# Editing a nanobody against a phage tail assembly chaperone

The target is a phage tail assembly chaperone from Nitrosomonas, possibly a single domain of it.

Target sequence: MFKIEQQKTVIWPVPVSIPRDGGRITRSTFDAEFELLPQNEFTAIYQQDGGNDEDLLRRVLVGWQGVADPDGDPFDYSEERRELLIGIPYVRTALVSAYLDCSFGKAAARKN

Starting nanobody, numbered sequentially along the chain: EVQLVESGGGLVQAGGSLRLSCVASGITVAGRPMAWYRQPPGNERDWVATITSGATYYADSVKGRFTVSRDNAKNTLYLQMNSLEPEDTATYYCWDIRNDIWGQGTLVTVSS

Folding the sequences together gives this model.
């Protein structure tokens, strides 16, 4: 039986720099599941009308682990909850940085 | 008609610094998603840095050494390169992501 391989996703660490009073930074890390796009699909995100970093994440962020809500309860992945996370600027920046590093970074190729 | 022209490349010793410029015409660089890529001798084009309306992003190999910025009055994208290493030797290209337009490139050679 011939079986077509699905497009690969990866679990990748997302270091988050959390701004605190007095200009202090707290660092925390969770794991994101990213779908890795071919370059032509990546550029298409930004070519569409008003394409932006949120649209990139809506396309590529397909899961996560190790995220808790403010009460400390697990904040499991859903498309609705993805919208909440990507609406937080320092989380959005961390997610985009992790995706670009995972998809285009030389470090990802060297480490694997 | 969109045109990107890179300049500022040259020969520099390891540990040195160089600033590349990408002058745009036919677009306004302010707020526009743009990137720097480089092609080392040996042929693959590698991602270096991306600037969007919201943030800047860097490949792991250049984090802390390279800075992307723009001068909106001069309609110019910059790449400041510090602590240069021989592995940074490449032709550097700026890229207008939205229109999928590349400049012609500027050569950087880092001698050991």
């Amino acid at each position: 039986m011939f079986k077509i391989e699905q497009q690969k996703t990866v679990i990748w660490p997302v270091p988050v720099s959390i701004p605190r009073d007095g200009g202090r930074i707290t660092r925390s890390t969770f794991d994101a599941e990213f779908e890795l796009l071919p370059q032509n699909e990546f550029t298409a995100i930004y070519q569409q009308d008003g394409g932006n970093d949120e649209d990139l994440l809506r396309r590529v962020l397909v899961g996560w682990q190790g995220v808790a809500d403010p009460d400390g309860d697990p904040f499991d992945y859903s498309e609705e909850r993805r919208e909440l996370l990507i609406g937080i600027p320092y989380v959005r920046t961390a997610l985009v940085s992790a995706y670009l590093d995972c998809s285009f970074g030389k470090a990802a190729a060297r480490k694997n | 008609e969109v045109q990107l022209v890179e300049s500022g490349g040259g020969l520099v010793q390891a540990g040195g610094s160089l600033r590349l410029s990408c002058v745009a015409s036919g677009i306004t660089v302010a707020g526009r998603p743009m990137a720097w890529y480089r092609q080392p001798p040996g042929n693959e084009r590698d991602w270096v840095a991306t600037i969007t309306s919201g943030a800047t992003y860097y490949a792991d190999s250049v984090k802390g050494r390279f800075t992307v910025s723009r001068d909106n009055a001069k309609n110019t994208l910059y790449l400041q390169m510090n602590s240069l290493e021989p592995e940074d030797t490449a032709t550097y290209y700026c890229w207008d992501i939205r229109n999928d337009i590349w400049g012609q490139g500027t050569l950087v050679t880092v001698s050991s």

Every structure and binding effect described here is a computer prediction rather than a measurement.

## p.Asp100Ser

Q: What does p.Asp100Ser in the binder's CDR3 do to the starting design?

A: Predicted affinity is lower. The edit removes a negative charge, but neither design docks reliably, so contacts cannot explain the difference. The starting design remains the baseline.

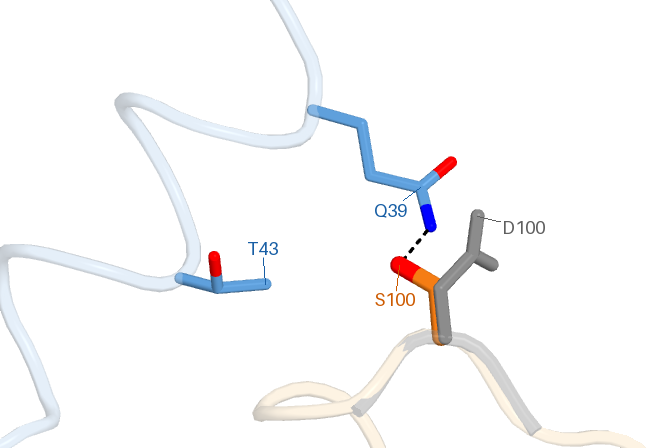
Binder p.Asp100Ser near target Gln39 and Thr43, with the old binder laid onto the new pose, the old side chain gray, the new one orange and target residues blue. The close-ups each come from a single predicted structure, whose polar contacts are dashed; only those that persist from model to model count as bonds in the text.

## p.Tyr57Val

Q: How does p.Tyr57Val in CDR2 compare?

A: It gives higher predicted affinity. The binder now adopts a defined pose, with Val57 against target Ser97 and Leu100. A compact, nonpolar side chain probably suits this helical surface better than a long aromatic one. This mutant becomes the baseline.

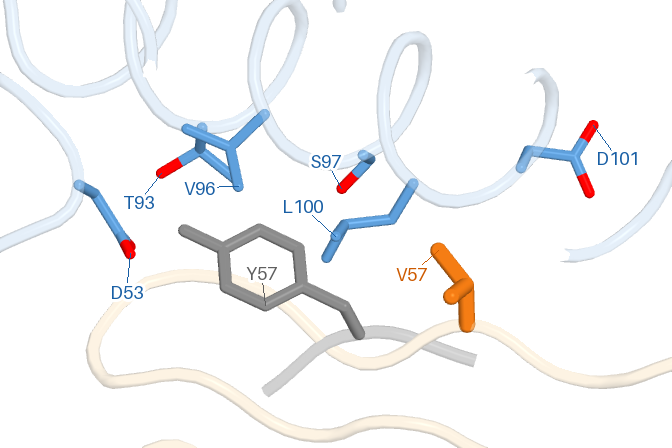
Binder p.Tyr57Val with target Ser97, Leu100 and Asp101.

## p.Ser53Tyr/p.Ile97Tyr

Q: What follows from p.Ser53Tyr/p.Ile97Tyr, in CDR2 and CDR3?

A: Predicted affinity is much lower. In the baseline, binder Ser53 hydrogen-bonds to target Asp53, while binder Ile97 rests on target Phe42 and Thr43. The mutant has no dependable pose. Either ring might crowd its site, and both edits are dropped.

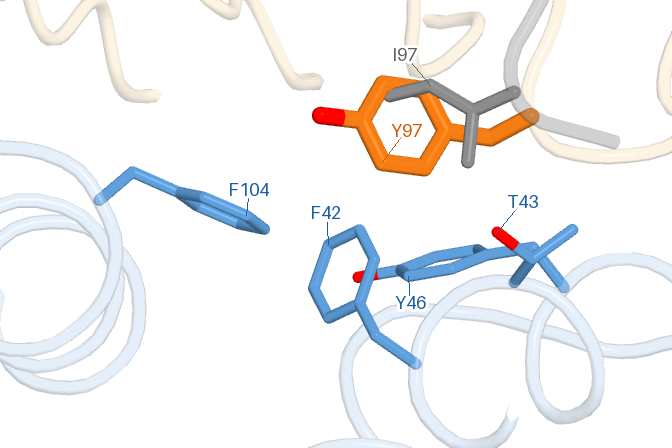
Binder p.Ile97Tyr with target Phe42, Thr43, Tyr46 and Phe104.

## p.Ser53Asp/p.Asn99Ser

Q: How do the same two loops respond to p.Ser53Asp/p.Asn99Ser?

A: The pair has higher predicted affinity. Binder position 53 trades its hydrogen bond for a negative charge near target Asp53, which looks unfavorable. However, binder Ser99 grazes target Gln47, where asparagine made no lasting contact, and binder Arg98 gains a hydrogen bond to the backbone of target Gly51. A better-seated CDR3 may outweigh the repulsion, though neither edit can be credited alone. Both enter the baseline.

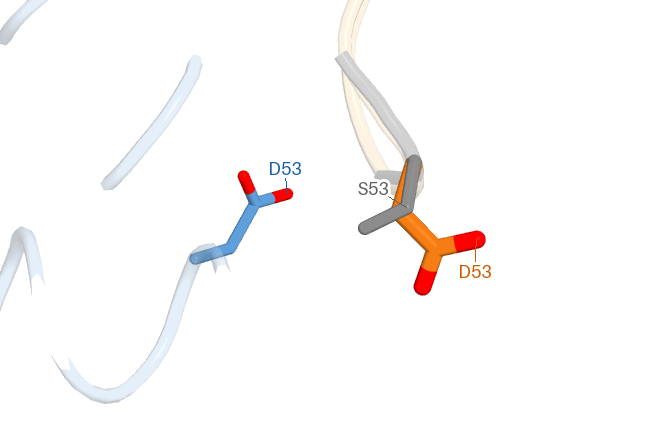
Binder p.Ser53Asp beside target Asp53.

## p.Val57Arg

Q: What is the effect of p.Val57Arg in CDR2?

A: Predicted affinity is far lower. Binder Val57 lies against target Ser97, Leu100 and Asp101. Arginine could in principle pair with that aspartate, but the pose becomes uncertain, suggesting that close nonpolar contact matters more here. Valine stays.

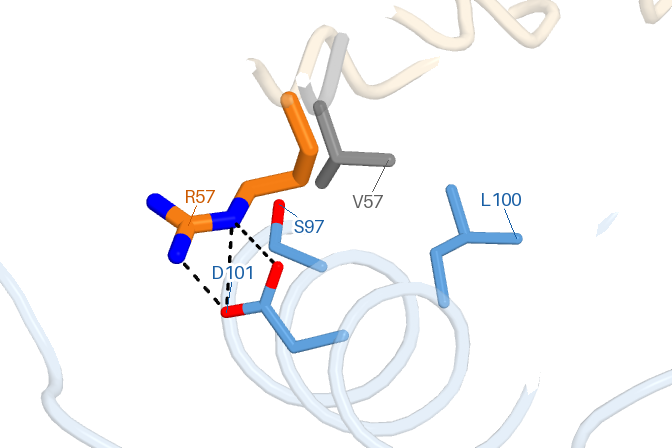
Binder p.Val57Arg with target Ser97, Leu100 and Asp101.

## p.Asp53Glu/p.Val57Leu

Q: Where does p.Asp53Glu/p.Val57Leu, within CDR2, leave the design?

A: It leaves predicted affinity much lower. Each edit keeps its chemistry but adds a carbon, and reliable docking is lost. Glutamate may bring its charge nearer target Asp53, or leucine may fit against target Leu100 less neatly than valine. Neither is kept.

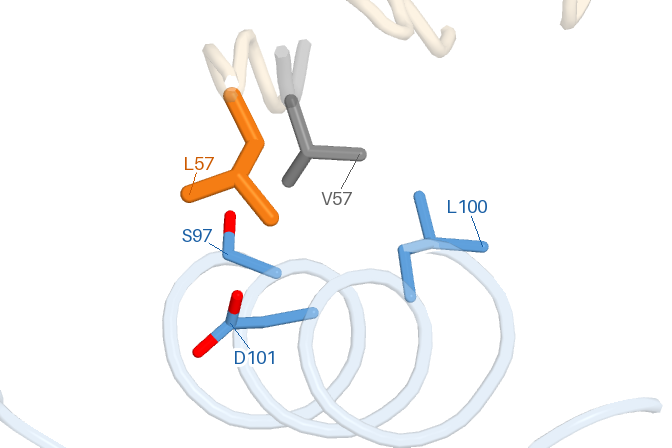
Binder p.Val57Leu with target Ser97, Leu100 and Asp101.

## p.Val57Pro/p.Ile97Met

Q: What comes of p.Val57Pro/p.Ile97Met, in CDR2 and CDR3?

A: Much lower predicted affinity results. The baseline's branched side chains meet target Leu100 and Phe42, respectively, whereas the mutant has no settled placement. Proline restricts the backbone and methionine is more flexible than isoleucine, so either could be responsible. The baseline stands.

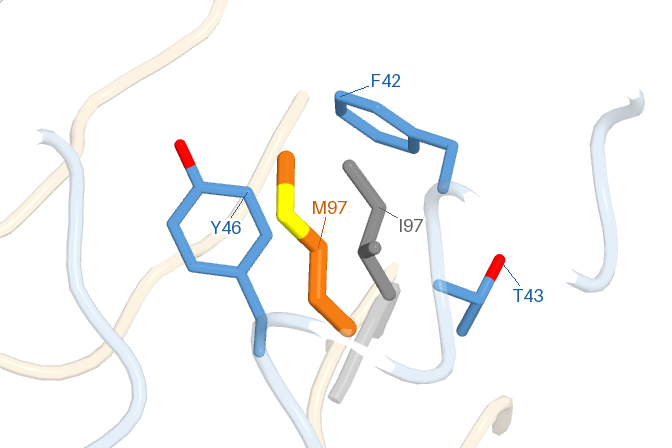
Binder p.Ile97Met with target Phe42, Thr43 and Tyr46.

## p.Val57Lys

Q: How does p.Val57Lys fare in CDR2?

A: As with arginine, predicted affinity is far lower. No trustworthy pose replaces valine's contacts with target Ser97, Leu100 and Asp101. Long, positive side chains seem ill suited to this spot despite the nearby acid, and valine is retained.

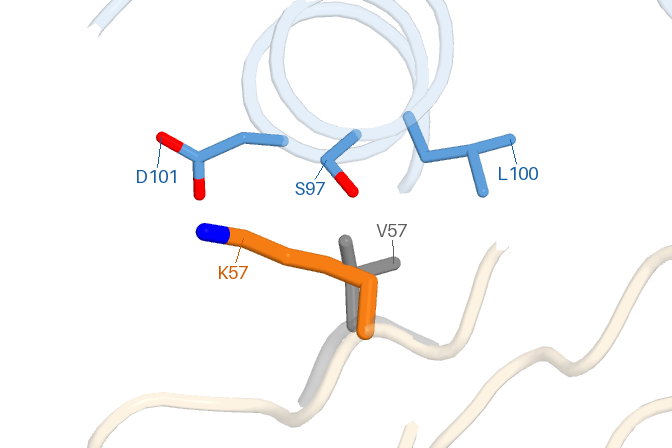
Binder p.Val57Lys with target Ser97, Leu100 and Asp101.

## p.Asp53Thr/p.Ala55Trp

Q: What does p.Asp53Thr/p.Ala55Trp in CDR2 do?

A: It makes predicted affinity much lower. Threonine removes the like charge beside target Asp53, but tryptophan adds great bulk where binder Ala55 meets target Val96 and Ser97. Crowding could explain why the pose is lost, although the edits are not separated. Both are discarded.

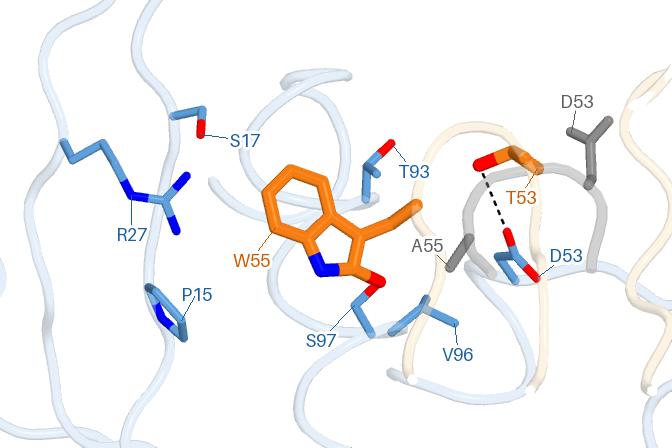
Binder p.Asp53Thr/p.Ala55Trp with target residues including Asp53, Thr93, Val96 and Ser97.

## p.Thr52Val

Q: What happens with p.Thr52Val in CDR2?

A: Predicted affinity is lower. Valine resembles threonine in shape and touches target Asp53 and Leu100, but it cannot make threonine's hydrogen bond to that aspartate. Binder Thr50 also loses contact with target Leu100. The hydroxyl appears to matter, and Thr52 stays.

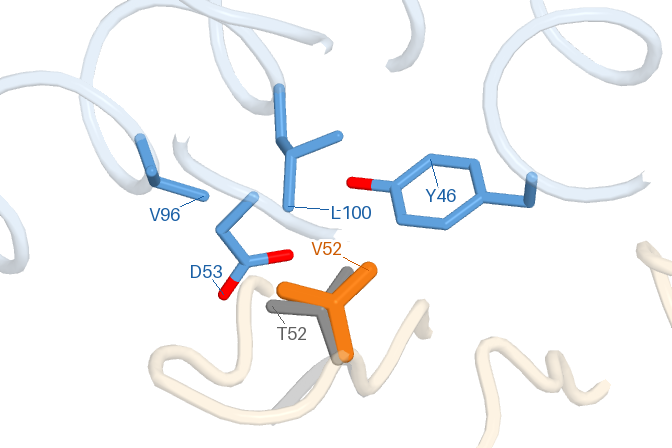
Binder p.Thr52Val with target Tyr46, Asp53, Val96 and Leu100.

## p.Ile97Asn

Q: How does p.Ile97Asn in CDR3 compare with the baseline?

A: Its predicted affinity is far lower. A polar amide replaces the hydrocarbon that covers target Phe42 and Thr43, and the binder no longer docks convincingly. This patch probably needs a nonpolar partner, so isoleucine remains.

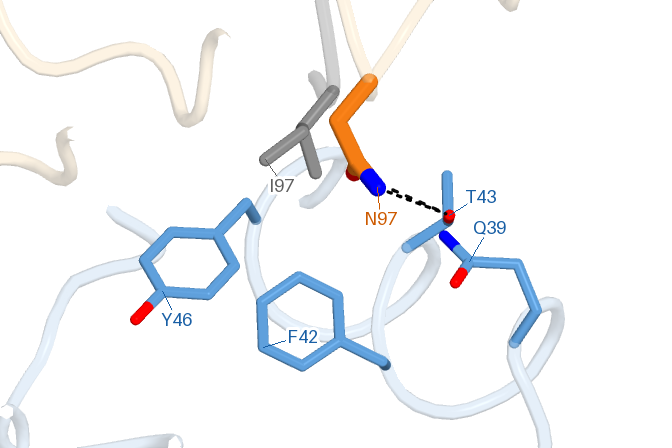
Binder p.Ile97Asn with target Gln39, Phe42, Thr43 and Tyr46.

## p.Val29Ile/p.Val57Tyr

Q: What is the result of p.Val29Ile/p.Val57Tyr, in CDR1 and CDR2?

A: The mutant has lower predicted affinity. Binder position 29 makes no lasting target contact in either form. Tyr57 hydrogen-bonds to target Asp53 and spreads over target Thr93, Val96, Ser97 and Leu100, but the pose shifts.

Binder Trp47, Thr52 and Trp95 gain contacts with target Leu100, Asp53 and Phe42, respectively. Meanwhile, binder Thr50 leaves target Phe104, Ala55 leaves target Val96, and Gly54 loses its backbone hydrogen bond to target Asp53. The ring seems to fit only at its neighbors' expense. The baseline is unchanged.

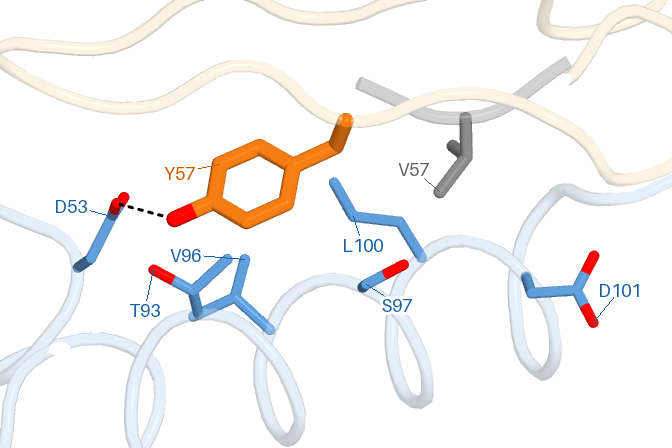
Binder p.Val57Tyr with target Asp53, Thr93, Val96, Ser97, Leu100 and Asp101.

## p.Thr50Gly/p.Asp100Tyr

Q: How does p.Thr50Gly/p.Asp100Tyr, in CDR2 and CDR3, perform?

A: Predicted affinity is much lower. Glycine removes the side chain that meets target Leu100 and Phe104, while tyrosine enlarges a residue that only brushes target Gln47. The mutant cannot be placed reliably. Lost packing at binder position 50 is a plausible but unisolated cause, and neither edit is kept.

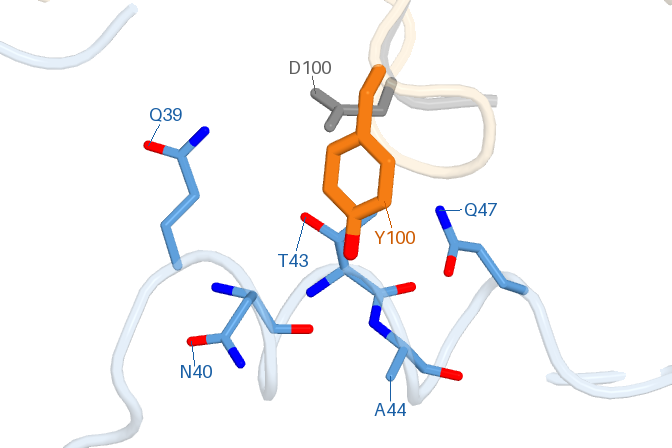
Binder p.Asp100Tyr, laid onto the earlier design's pose, near target Gln39, Thr43 and Gln47.

## p.Ile97Thr

Q: What does p.Ile97Thr do in CDR3?

A: Far lower predicted affinity follows. Threonine keeps isoleucine's branch point but is shorter and more polar, and the pose over target Phe42 and Thr43 becomes uncertain. Branching alone is apparently not enough. Ile97 is retained.

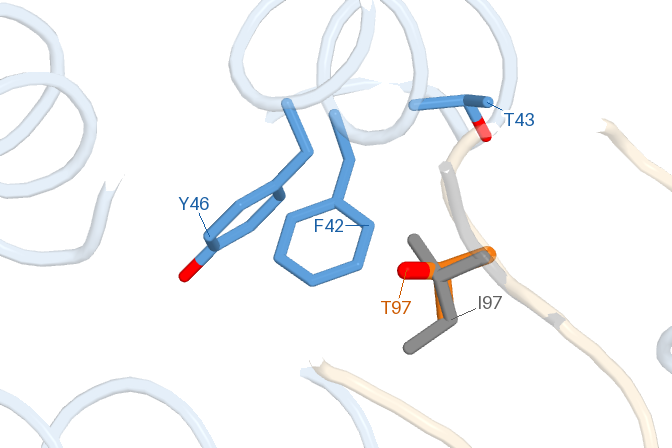
Binder p.Ile97Thr, laid onto the earlier design's pose, with target Phe42, Thr43 and Tyr46.

## p.Ala55Lys

Q: What is the outcome of p.Ala55Lys in CDR2?

A: Predicted affinity is much lower. Alanine's methyl group sits against target Val96 and Ser97, and with lysine no stable placement emerges. The site probably has little room for a long, charged chain. Alanine stays.

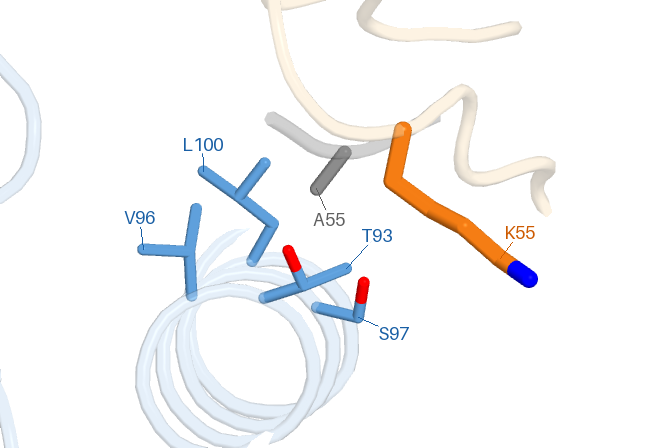
Binder p.Ala55Lys with target Thr93, Val96, Ser97 and Leu100.

## p.Pro33Ile

Q: How does p.Pro33Ile in CDR1 affect the design?

A: It gives far lower predicted affinity. Binder Pro33 lies against target Tyr46, and isoleucine, though also nonpolar, yields no reliable pose. Proline may both complement the aromatic ring and hold the loop's shape. The edit is dropped.

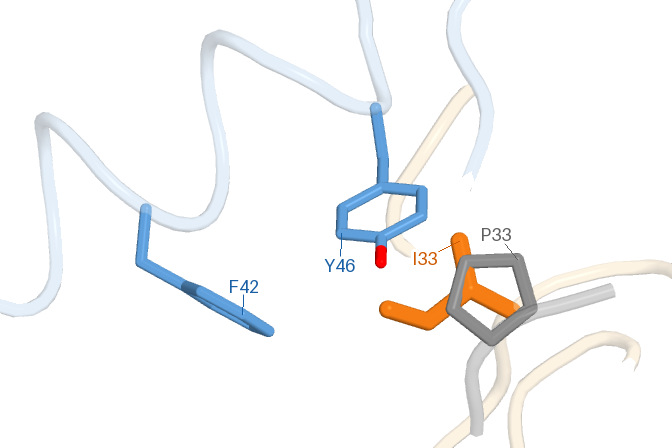
Binder p.Pro33Ile with target Phe42 and Tyr46.

## p.Gly54Asp

Q: What follows from p.Gly54Asp in CDR2?

A: Predicted affinity is much higher. Binder Asp54 keeps glycine's backbone hydrogen bond to target Asp53 and adds one to target Thr93. It also nestles against target Asp53 and Arg92, forming a salt bridge with the arginine, and framework Tyr37 of the binder gains contact with target Phe104. These gains appear to outweigh the extra negative charge near target Asp53. This mutant becomes the baseline.

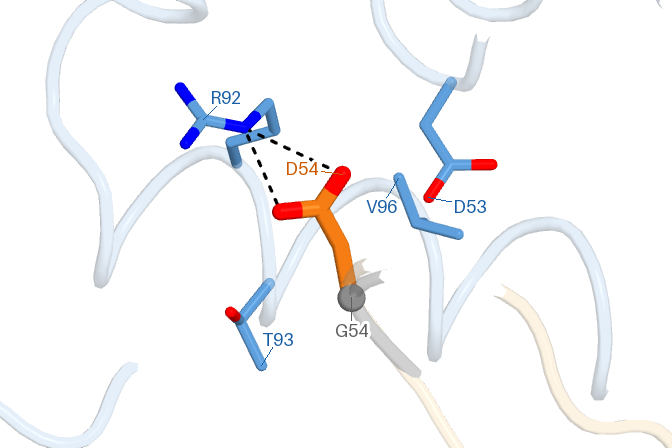
Binder p.Gly54Asp with target Asp53, Arg92, Thr93 and Val96.

## p.Ala55Thr

Q: How does p.Ala55Thr in CDR2 compare?

A: The mutant's predicted affinity is far lower. Threonine still meets target Val96 and Ser97, and binder Thr52 gains packing against target Asp53. However, binder Tyr37, Thr50 and Trp95 all lose contact with target Phe104, and binder Asp60 comes near the like charge of target Asp101. Even modest bulk here seems to disturb the wider interface. Ala55 remains.

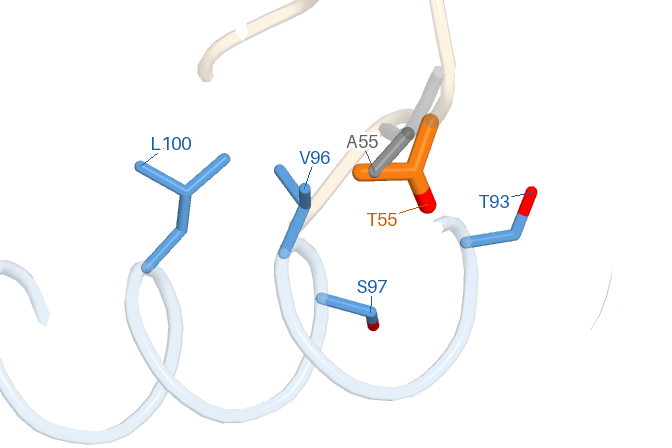
Binder p.Ala55Thr with target Thr93, Val96, Ser97 and Leu100.

## p.Asp100Thr

Q: What does p.Asp100Thr in CDR3 change?

A: Predicted affinity is essentially unchanged. Aspartate only skims target Gln39 and Gln47, whereas threonine rests against target Thr43. Binder Tyr37 and Trp95 lose contact with target Phe104, and binder Thr50 with target Leu100. Gains and losses may cancel, so not every lost Phe104 contact need be costly. The baseline keeps Asp100.

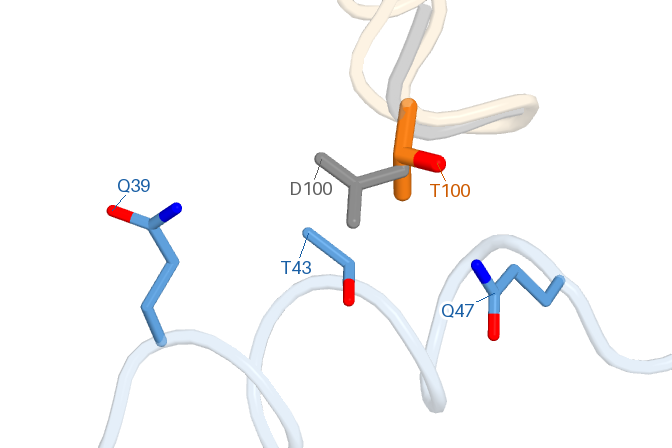
Binder p.Asp100Thr with target Gln39, Thr43 and Gln47.

## What the target wants from a binder

The best design carries p.Ser53Asp/p.Gly54Asp/p.Tyr57Val/p.Asn99Ser. Its predicted affinity is much higher than that of the starting design, and its interface is modelled with confidence.

Final sequence: EVQLVESGGGLVQAGGSLRLSCVASGITVAGRPMAWYRQPPGNERDWVATITDDATVYADSVKGRFTVSRDNAKNTLYLQMNSLEPEDTATYYCWDIRSDIWGQGTLVTVSS

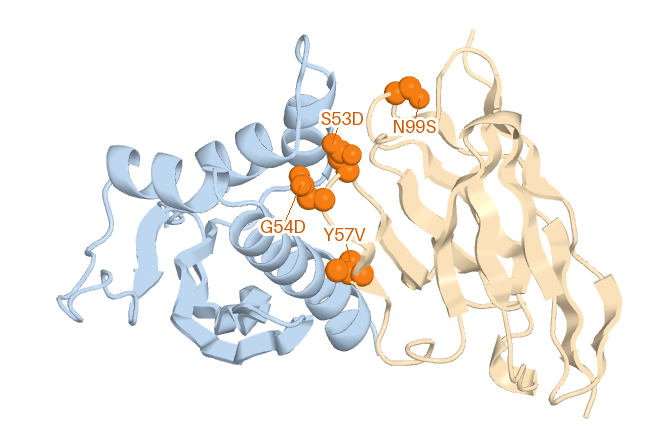
The final complex, with the target pale blue, the binder pale orange and side chains that differ from the start shown as orange spheres.

The predictions favor compact CDR2 side chains against the target's helical surface: alanine at binder position 55 on target Val96 and Ser97, and valine at 57 on target Ser97, Leu100 and Asp101. Beside them, they favor a hydroxyl at binder position 52 for target Asp53, and an aspartate at 54 to pair with target Arg92.

On the neighboring patch, they favor nonpolar residues of particular shapes: binder Ile97 on target Phe42 and Thr43, and binder Pro33 on target Tyr46. Binder Tyr37, Trp47, Thr50 and Trp95 surround target Phe104, while binder Arg98 hydrogen-bonds to the target backbone at Tyr46 and Gly51, though none of these is edited alone.

The predictions argue against anything larger than alanine at binder position 55, long or positive side chains at 57, polar replacements at 97, and removal of the hydroxyl at 52 or the proline at 33. A nearby like charge can be tolerated, apparently when other contacts compensate for it.